A phenylalanine on a beta strand offers its flat, nonpolar ring to a binder at this site on the target, a proteinase inhibitor I42 chagasin domain-containing protein from Bacteroidales. All structures and effects on binding described here are computer predictions, not laboratory measurements.

Target: MKVNEIFTVEREVSPSIGTNYFLVRLEGGLALLEEGTRSEPGEYRIGAPLKKYFVFKCIEPGEAAIQFAFFRASSPDDLLYEEVLPIQIEKNADLDSTLPGGWSPRRPLTEEDRKLFETVMKGWCGATYDPICVSSQIVAGTNYRFTCKVTTVTEISKTYHAIVAVFEPLPNEGKPYITDIIRLLGV

Starting minibinder, 94 residues: MKRVEFEDDRIRIFDEDGNLLQDIQIIDGEIRIKFIPTYDIDDTYIELIIDGYVQVGAELENGYFIPTFRNIDADDDDDDLYEVLDKLKELLKQ

A model of the two together, with the target as the first chain:
Amino acid sequence: MKVNEIFTVEREVSPSIGTNYFLVRLEGGLALLEEGTRSEPGEYRIGAPLKKYFVFKCIEPGEAAIQFAFFRASSPDDLLYEEVLPIQIEKNADLDSTLPGGWSPRRPLTEEDRKLFETVMKGWCGATYDPICVSSQIVAGTNYRFTCKVTTVTEISKTYHAIVAVFEPLPNEGKPYITDIIRLLGV
Amino acid sequence: MKRVEFEDDRIRIFDEDGNLLQDIQIIDGEIRIKFIPTYDIDDTYIELIIDGYVQVGAELENGYFIPTFRNIDADDDDDDLYEVLDKLKELLKQ
């Protein structure tokens, strides 16, 4: 991870048996931007599994750690297990984006980034996506993560944030496409 | 009846028996809150904090959850921390 990178941790929890995933320790150069729950798309059953999610930002270089406890909420002393995620946060490297798994720092969009985003979003309905910043990762092609402010086009307009993931193949290997849209639930 | 104690850099809330319910303190340029958490799945502790601050630390000690908060986007002096605490003091005096 590098300074200014944003990442999400998601874990399944069960409302039918009352399990929860609770953040019990946060150390080092990390900030928690958001936590919450979301349902899987199309799930309408009472008691269906939920996703507990946490959105973190890397704010300082060095060693960081996240610790979660998984337990039954009616019996918080009955811990099922703990999970520790050690996070190594590097200073923003220069433009060495050829390293595997190396995401760039979040940055303003260039004209090329905006054209790419507009191309892959062409024809999308139901909401307006306004990209705020972008991070990229060089693979065989380029992965992009656009952090967007989303405004719905319903009678009562709602706003939220989402990450639009895009893959741009190498030249002559195809056209760019959306690989994922990750809604960031928040206040 | 709950009892609330105010200091320049600290707010403490006690129950009728004198047990500490909540302790809000400015320490080293951050706001630290100590309280007994609820464990409900829908609880978010970010919502307990004044706008502009994000959680940058957490620990669990003796049944108390102890998050810390900082305004990571502000270029301001530390005086903003005392303004946040003063707003909390005013809310608690109601």

That phenylalanine is target F22, and binder P37, Y39, Y45 and F65 initially gather around it. Binder strand 5 makes backbone hydrogen bonds from Q55, A58 and L60 to target L32, L26 and V24, respectively, while binder helix 1 lies against target L33, E34 and E35. Each design is made from, and compared with, the best so far, called the template.

## Design 1: Positions 37, 40, 42 and 70

P37A/D40N/D42F/R70T ranks far lower than the template, and its placement on the target is uncertain. Alanine removes the loop proline ring that rests on target F22, and threonine cannot replace the salt bridge from binder R70 to target E60. The two aspartates only graze the target, but replacing them removes negative charge. Any of these changes could contribute.

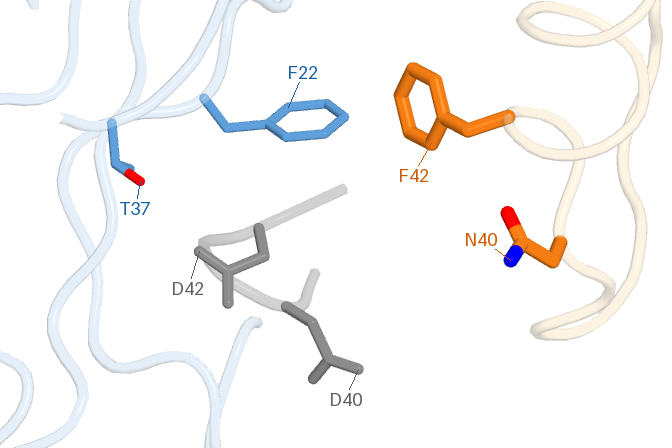
Binder D42F/D40N on the template's pose, with old side chains gray, new ones orange, and target F22 and T37 blue. Here and below, any dashes link polar atoms that lie close in one sampled model; the text goes by what most predictions agree on, which may be fewer bonds.

## Design 2: Positions 43, 55, 57 and 73

With D43E/Q55A/G57S/D73H, computed binding goes down sharply and no reliable pose emerges. In the template, Q55 lies against target L32 and G57 passes close to target L26. Alanine could keep the backbone hydrogen bond but offers less packing surface, while serine may crowd the strand. Binder D43 and D73 have little or no contact to lose.

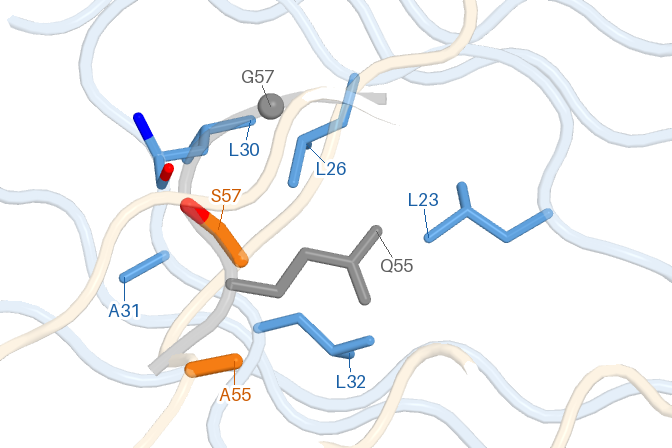
Binder Q55A/G57S overlaid on the template's pose, near target L26, A31 and L32.

## Design 3: Positions 19, 37, 43 and 58

N19F/P37D/D43N/A58V is expected to be a much weaker binder. The prediction cannot place it, so the clues come from the template. P37D would put a charge against target F22, and A58V would add a branched side chain where strand 5 meets target R25 and L26. Neither explanation is tested alone.

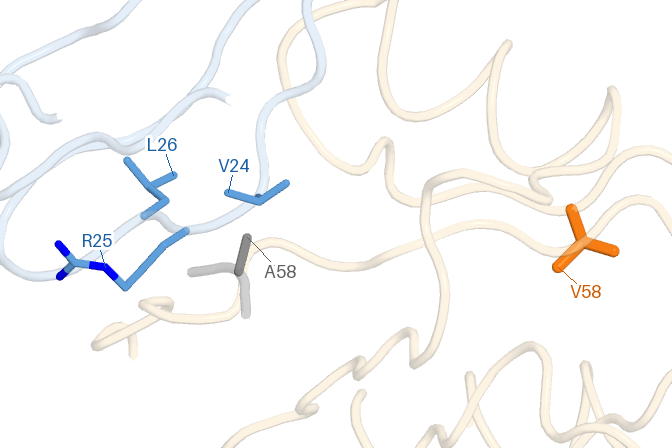
Binder A58V superimposed on the template's pose beside target V24, R25 and L26.

## Design 4: Position 42

D42S outperforms the template in silico. The binder shifts: D42, in helix 1, only brushes target T37, whereas S42 lightly contacts target H161 and L185. Binder D43 gains a salt bridge to target K149, Y45 meets target L185, and I46 meets target H161. In exchange, binder P37 and Y39 leave target F22, and Y39 loses its hydrogen bond to target N20.

Since serine itself touches so little, the benefit probably comes from a small, neutral residue letting the helix settle elsewhere. D42S is carried forward.

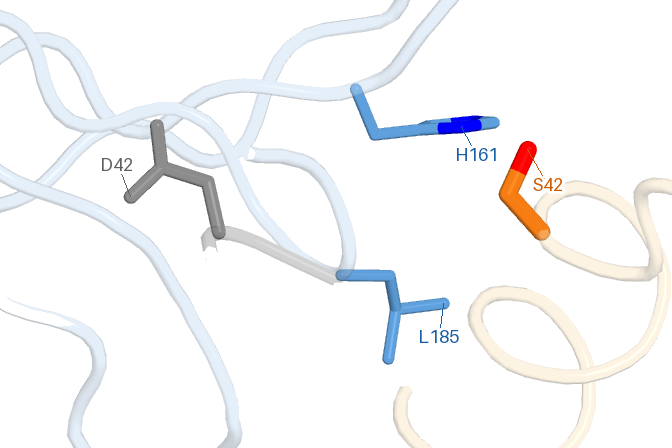
Binder D42S near target H161 and L185, with the old binder laid onto the new pose.

## Design 5: Positions 49, 50, 56 and 59

After I49V/I50K/V56A/E59P, the modelled interface deteriorates severely, leaving no dependable pose. The first three edits shrink or charge side chains that rest on target R106, I132 and A31, respectively. Proline removes a backbone NH and restricts backbone geometry, so E59P may also distort strand 5 beside target V24.

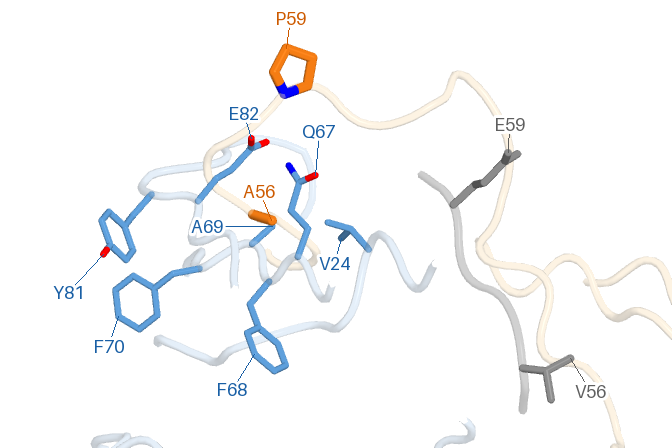
Binder V56A/E59P on the template's pose, with target residues including V24, F68 and F70.

## Design 6: Positions 45, 55, 60 and 70

Y45F/Q55Y/L60Y/R70Y underperforms by a wide margin in silico, without a trustworthy pose. Template Q55 and L60 pair with the backbones of target L32 and V24, and bulky rings may be hard to fit there. The design also gives up the binder's Y45 hydroxyl and the arginine that pairs with target E60, so the cause stays open.

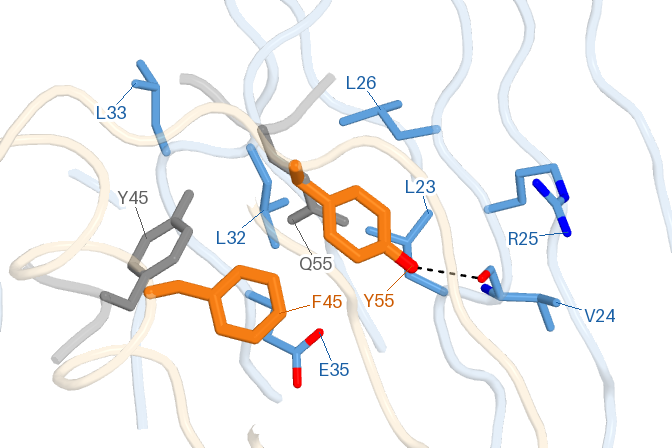
Binder Q55Y/Y45F with target residues including V24, L32, L33 and E35.

## Design 7: Positions 46, 54, 60 and 67

For I46R/V54I/L60V/P67L, computed binding goes down steeply, and the binder's position is unresolved. Arginine brings a long, charged side chain to the spot where I46 meets target H161. V54I adds bulk against target A31, and L60V shortens the reach toward target V24. Even edits that stay hydrophobic could spoil the fit by changing shape.

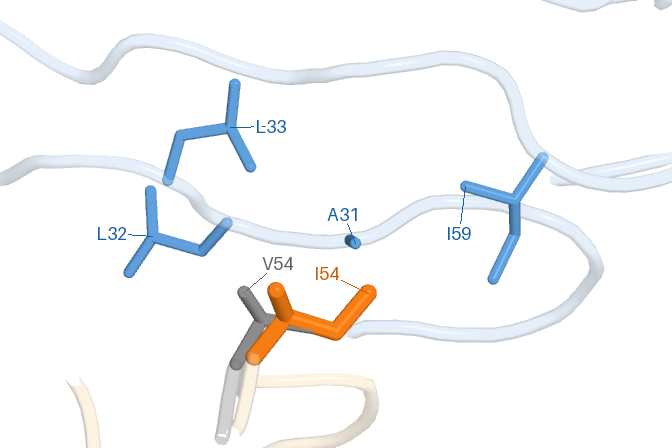
Binder V54I overlaid on the template's pose near target A31, L32, L33 and I59.

## Design 8: Positions 46, 65, 67 and 73

I46V/F65L/P67Y/D73E is expected to be a stronger binder. The smaller V46 keeps target H161 and adds target T147. In strand 6, L65 retains target F22 but releases F71, and Y67 just reaches target L23 and E35, where proline had no lasting contact. Binder position 73 stays off the interface.

Elsewhere, binder P37 settles onto target F22 and F71, and D40 forms a salt bridge with target R183. These gains apparently outweigh the loss of backbone hydrogen bonds from binder A58 and L60. No edit can be credited alone, and all four enter the template.

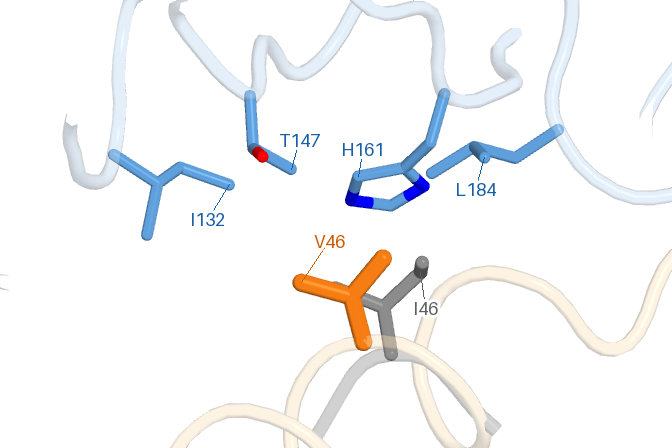
Binder I46V among target I132, T147, H161 and L184.

## Design 9: Positions 41, 57 and 63

I41Y/G57F/G63Y ranks much lower, and no convincing complex is predicted. Template I41 rests on target L185, G57 skims target L26, and G63 sits in a loop by target P76 and D77. Glycine permits close approaches and unusual backbone angles, so aromatic replacements could cause clashes or strain the fold.

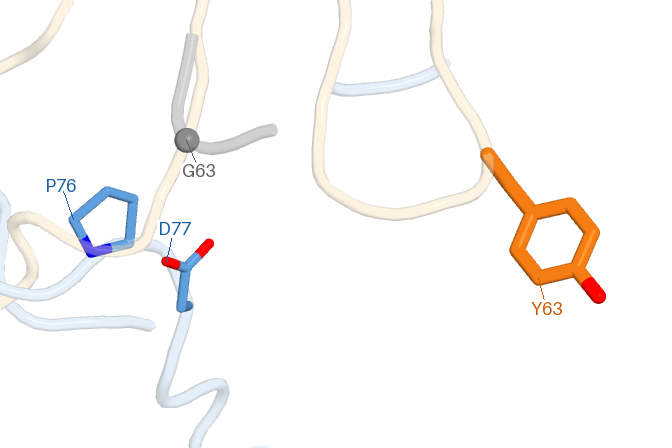
Binder G63Y on the template's pose beside target P76 and D77.

## Design 10: Position 85

L85I leaves computed binding essentially unchanged. Neither leucine nor isoleucine at this helix 2 position makes a persistent target contact, which fits a neutral result. The edit is not kept.

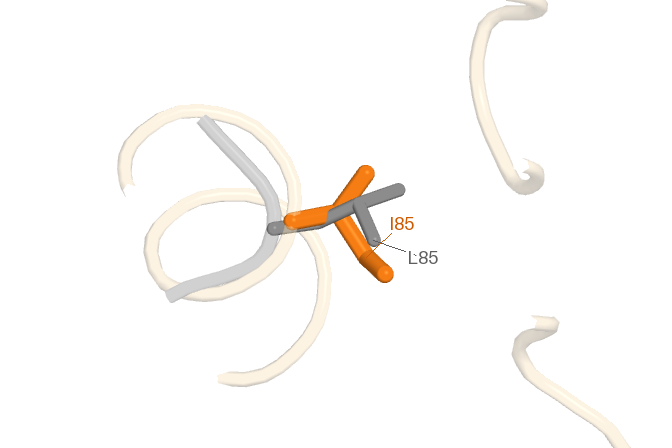
Binder L85I, with no target residue near enough to draw.

## Design 11: Positions 40, 54 and 56

With D40Y/V54L/V56W, the modelled interface deteriorates greatly and the pose becomes uncertain. Template D40 touches target Y160 and pairs with target R183, a charge interaction that tyrosine cannot reproduce. The other edits enlarge strand 5 side chains near target A31, where tryptophan in particular may not fit.

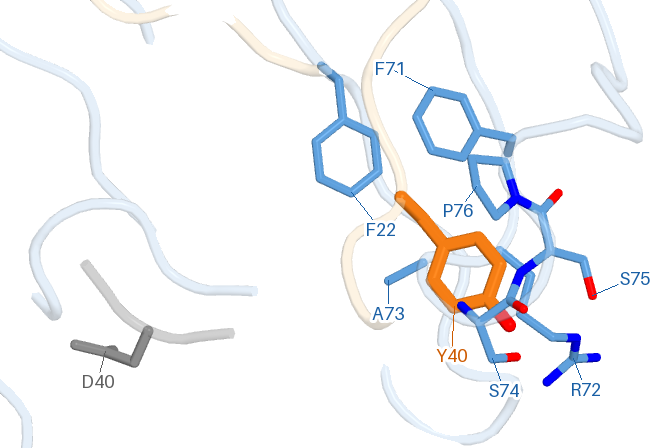
Binder D40Y laid onto the template's pose, with target residues including F22, F71 and P76.

## Design 12: Positions 54, 55 and 86

V54G/Q55V/D86N ranks higher than the template. G54 gives up packing against target A31 and only brushes L32. V55 preserves both the backbone hydrogen bond and the packing with target L32, while N86 stays away from the interface.

New contacts appear elsewhere: binder Y45 hydrogen bonds to the backbone of target L33, E59 pairs backbones with target V24, and Y67 rests on target L23. Less bulk at 54 and a strand-favoring valine at 55 may help the binder seat itself, although their effects are not separated. All three edits are carried forward.

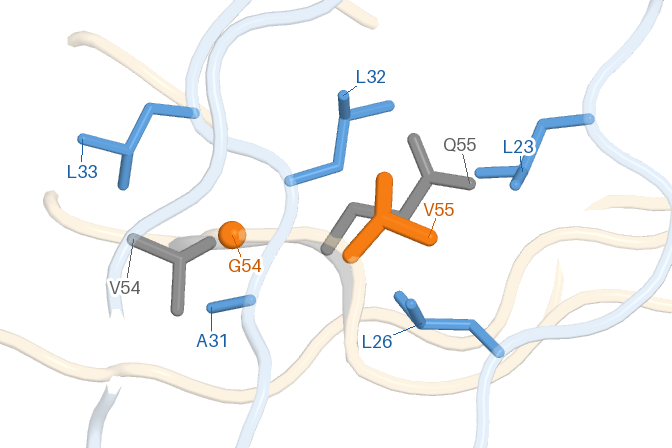
Binder Q55V/V54G near target L26, A31, L32 and L33.

## Design 13: Position 45

Y45M is expected to be a weaker binder. The helix 1 tyrosine lies against target L185 and hydrogen bonds to the backbone of target L33 and E35. Methionine keeps the L185 contact and adds target L32, but loses those bonds. Nearby, binder V46 leaves target T147, and I49 trades target R106 for L33.

This single edit suggests that nonpolar packing alone cannot replace tyrosine's ring and hydroxyl. The template keeps Y45.

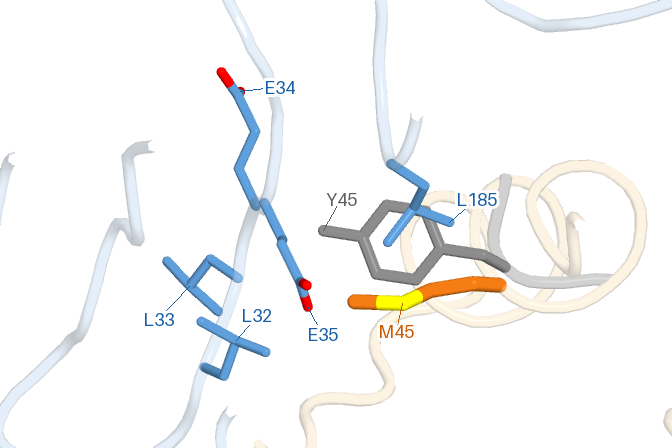
Binder Y45M with target L32, L33, E34, E35 and L185.

## Design 14: Position 49

I49V performs about the same in silico. In helix 1, I49 packs against target R106 and makes a backbone hydrogen bond to it, whereas the shorter valine only grazes target L33 and R106. The contacts do not explain why this costs so little. The template retains I49.

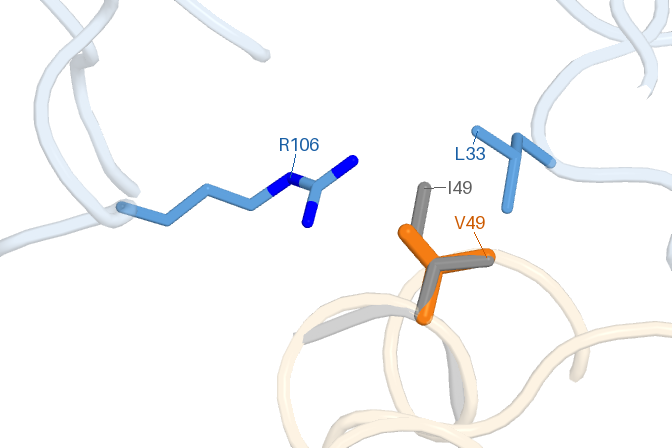
Binder I49V beside target L33 and R106.

## Design 15: Positions 40, 45, 55 and 60

D40L/Y45Q/V55W/L60F sends computed binding far down. L40 loses the salt bridge to target R183, and Q45 lacks tyrosine's hydrogen bonds to the target backbone. Binder S42 also loses its hydrogen bonds to target H161.

Strand 5 fares better: W55 keeps the contacts with target L32, while F60 gains a backbone hydrogen bond to target V24 and reaches P76. The damage therefore seems to lie around binder positions 40 to 45, and the added strand contacts do not compensate.

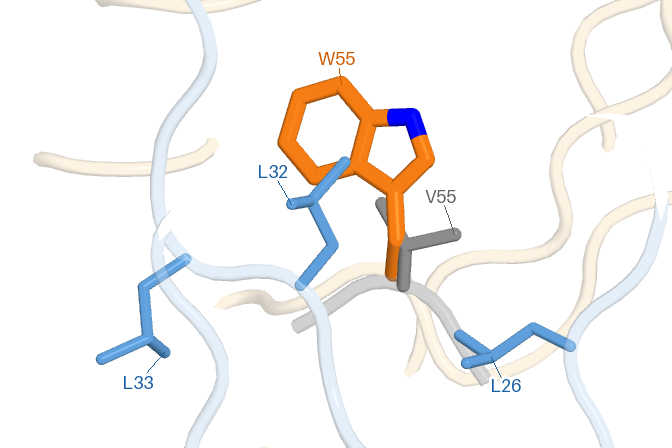
Binder V55W next to target L26, L32 and L33.

## Design 16: Positions 40, 45 and 65

D40F/Y45W/L65Y underperforms heavily in silico. Every new ring finds a surface: F40 on target L185, W45 on target E34, E35 and L185, and Y65 on target F22, V24 and F71. Yet the binder's D40 salt bridge and Y45 hydrogen bonds vanish, and its P37 leaves target F71, A73 and P76. Aromatic bulk appears a poor substitute for those interactions.

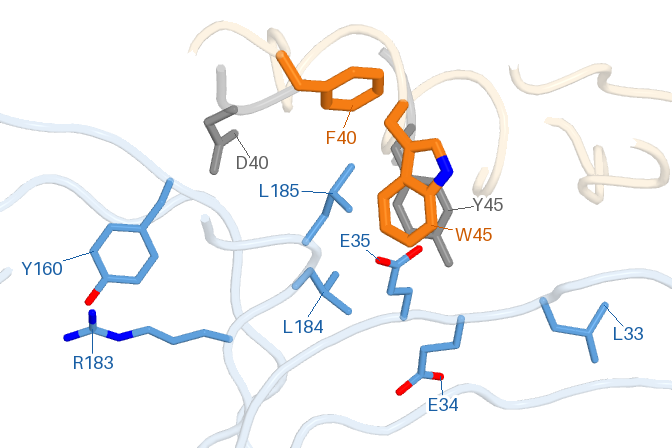
Binder Y45W/D40F with target residues including L33, E35, R183 and L185.

## The final design and what the target favors

Design 12 is the best overall, and its computed binding is far above that of the start. It carries D42S/I46V/V54G/Q55V/F65L/P67Y/D73E/D86N, and its interface is predicted with confidence.

Final sequence: MKRVEFEDDRIRIFDEDGNLLQDIQIIDGEIRIKFIPTYDISDTYVELIIDGYGVVGAELENGYLIYTFRNIEADDDDDDLYEVLNKLKELLKQ

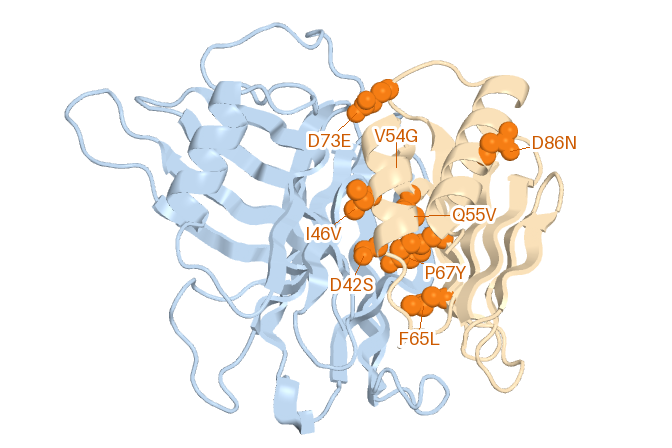
The final complex, with the target pale blue, the binder pale orange, and side chains that differ from the start as orange spheres.

In and just before binder helix 1, the predictions favor specific polar contacts: an aspartate at 40 for target R183, a small, neutral serine at 42 for target H161, and a tyrosine at 45 for the backbone of target L33 and E35. Single edits support the choices at 42 and 45, while the case for 40 rests on combined edits.

Around these, the modelled interface uses compact nonpolar side chains: binder P37 and L65 on target F22, V46 on target T147 and H161, I50 on target C133, and L60 on target V24 and F71. Binder V55 and E59 pair backbones with target L32 and V24, and Y67 both packs against target L23 and L32 and hydrogen bonds to E35. Binder positions 49 and 85 tolerate the conservative edits tried.

The predictions argue against trading the polar contacts for hydrophobic bulk. More tentatively, because the edits come in groups, they also disfavor charges at binder positions 37, 46 and 50, proline within strand 5, and larger side chains at G57, A58 and G63.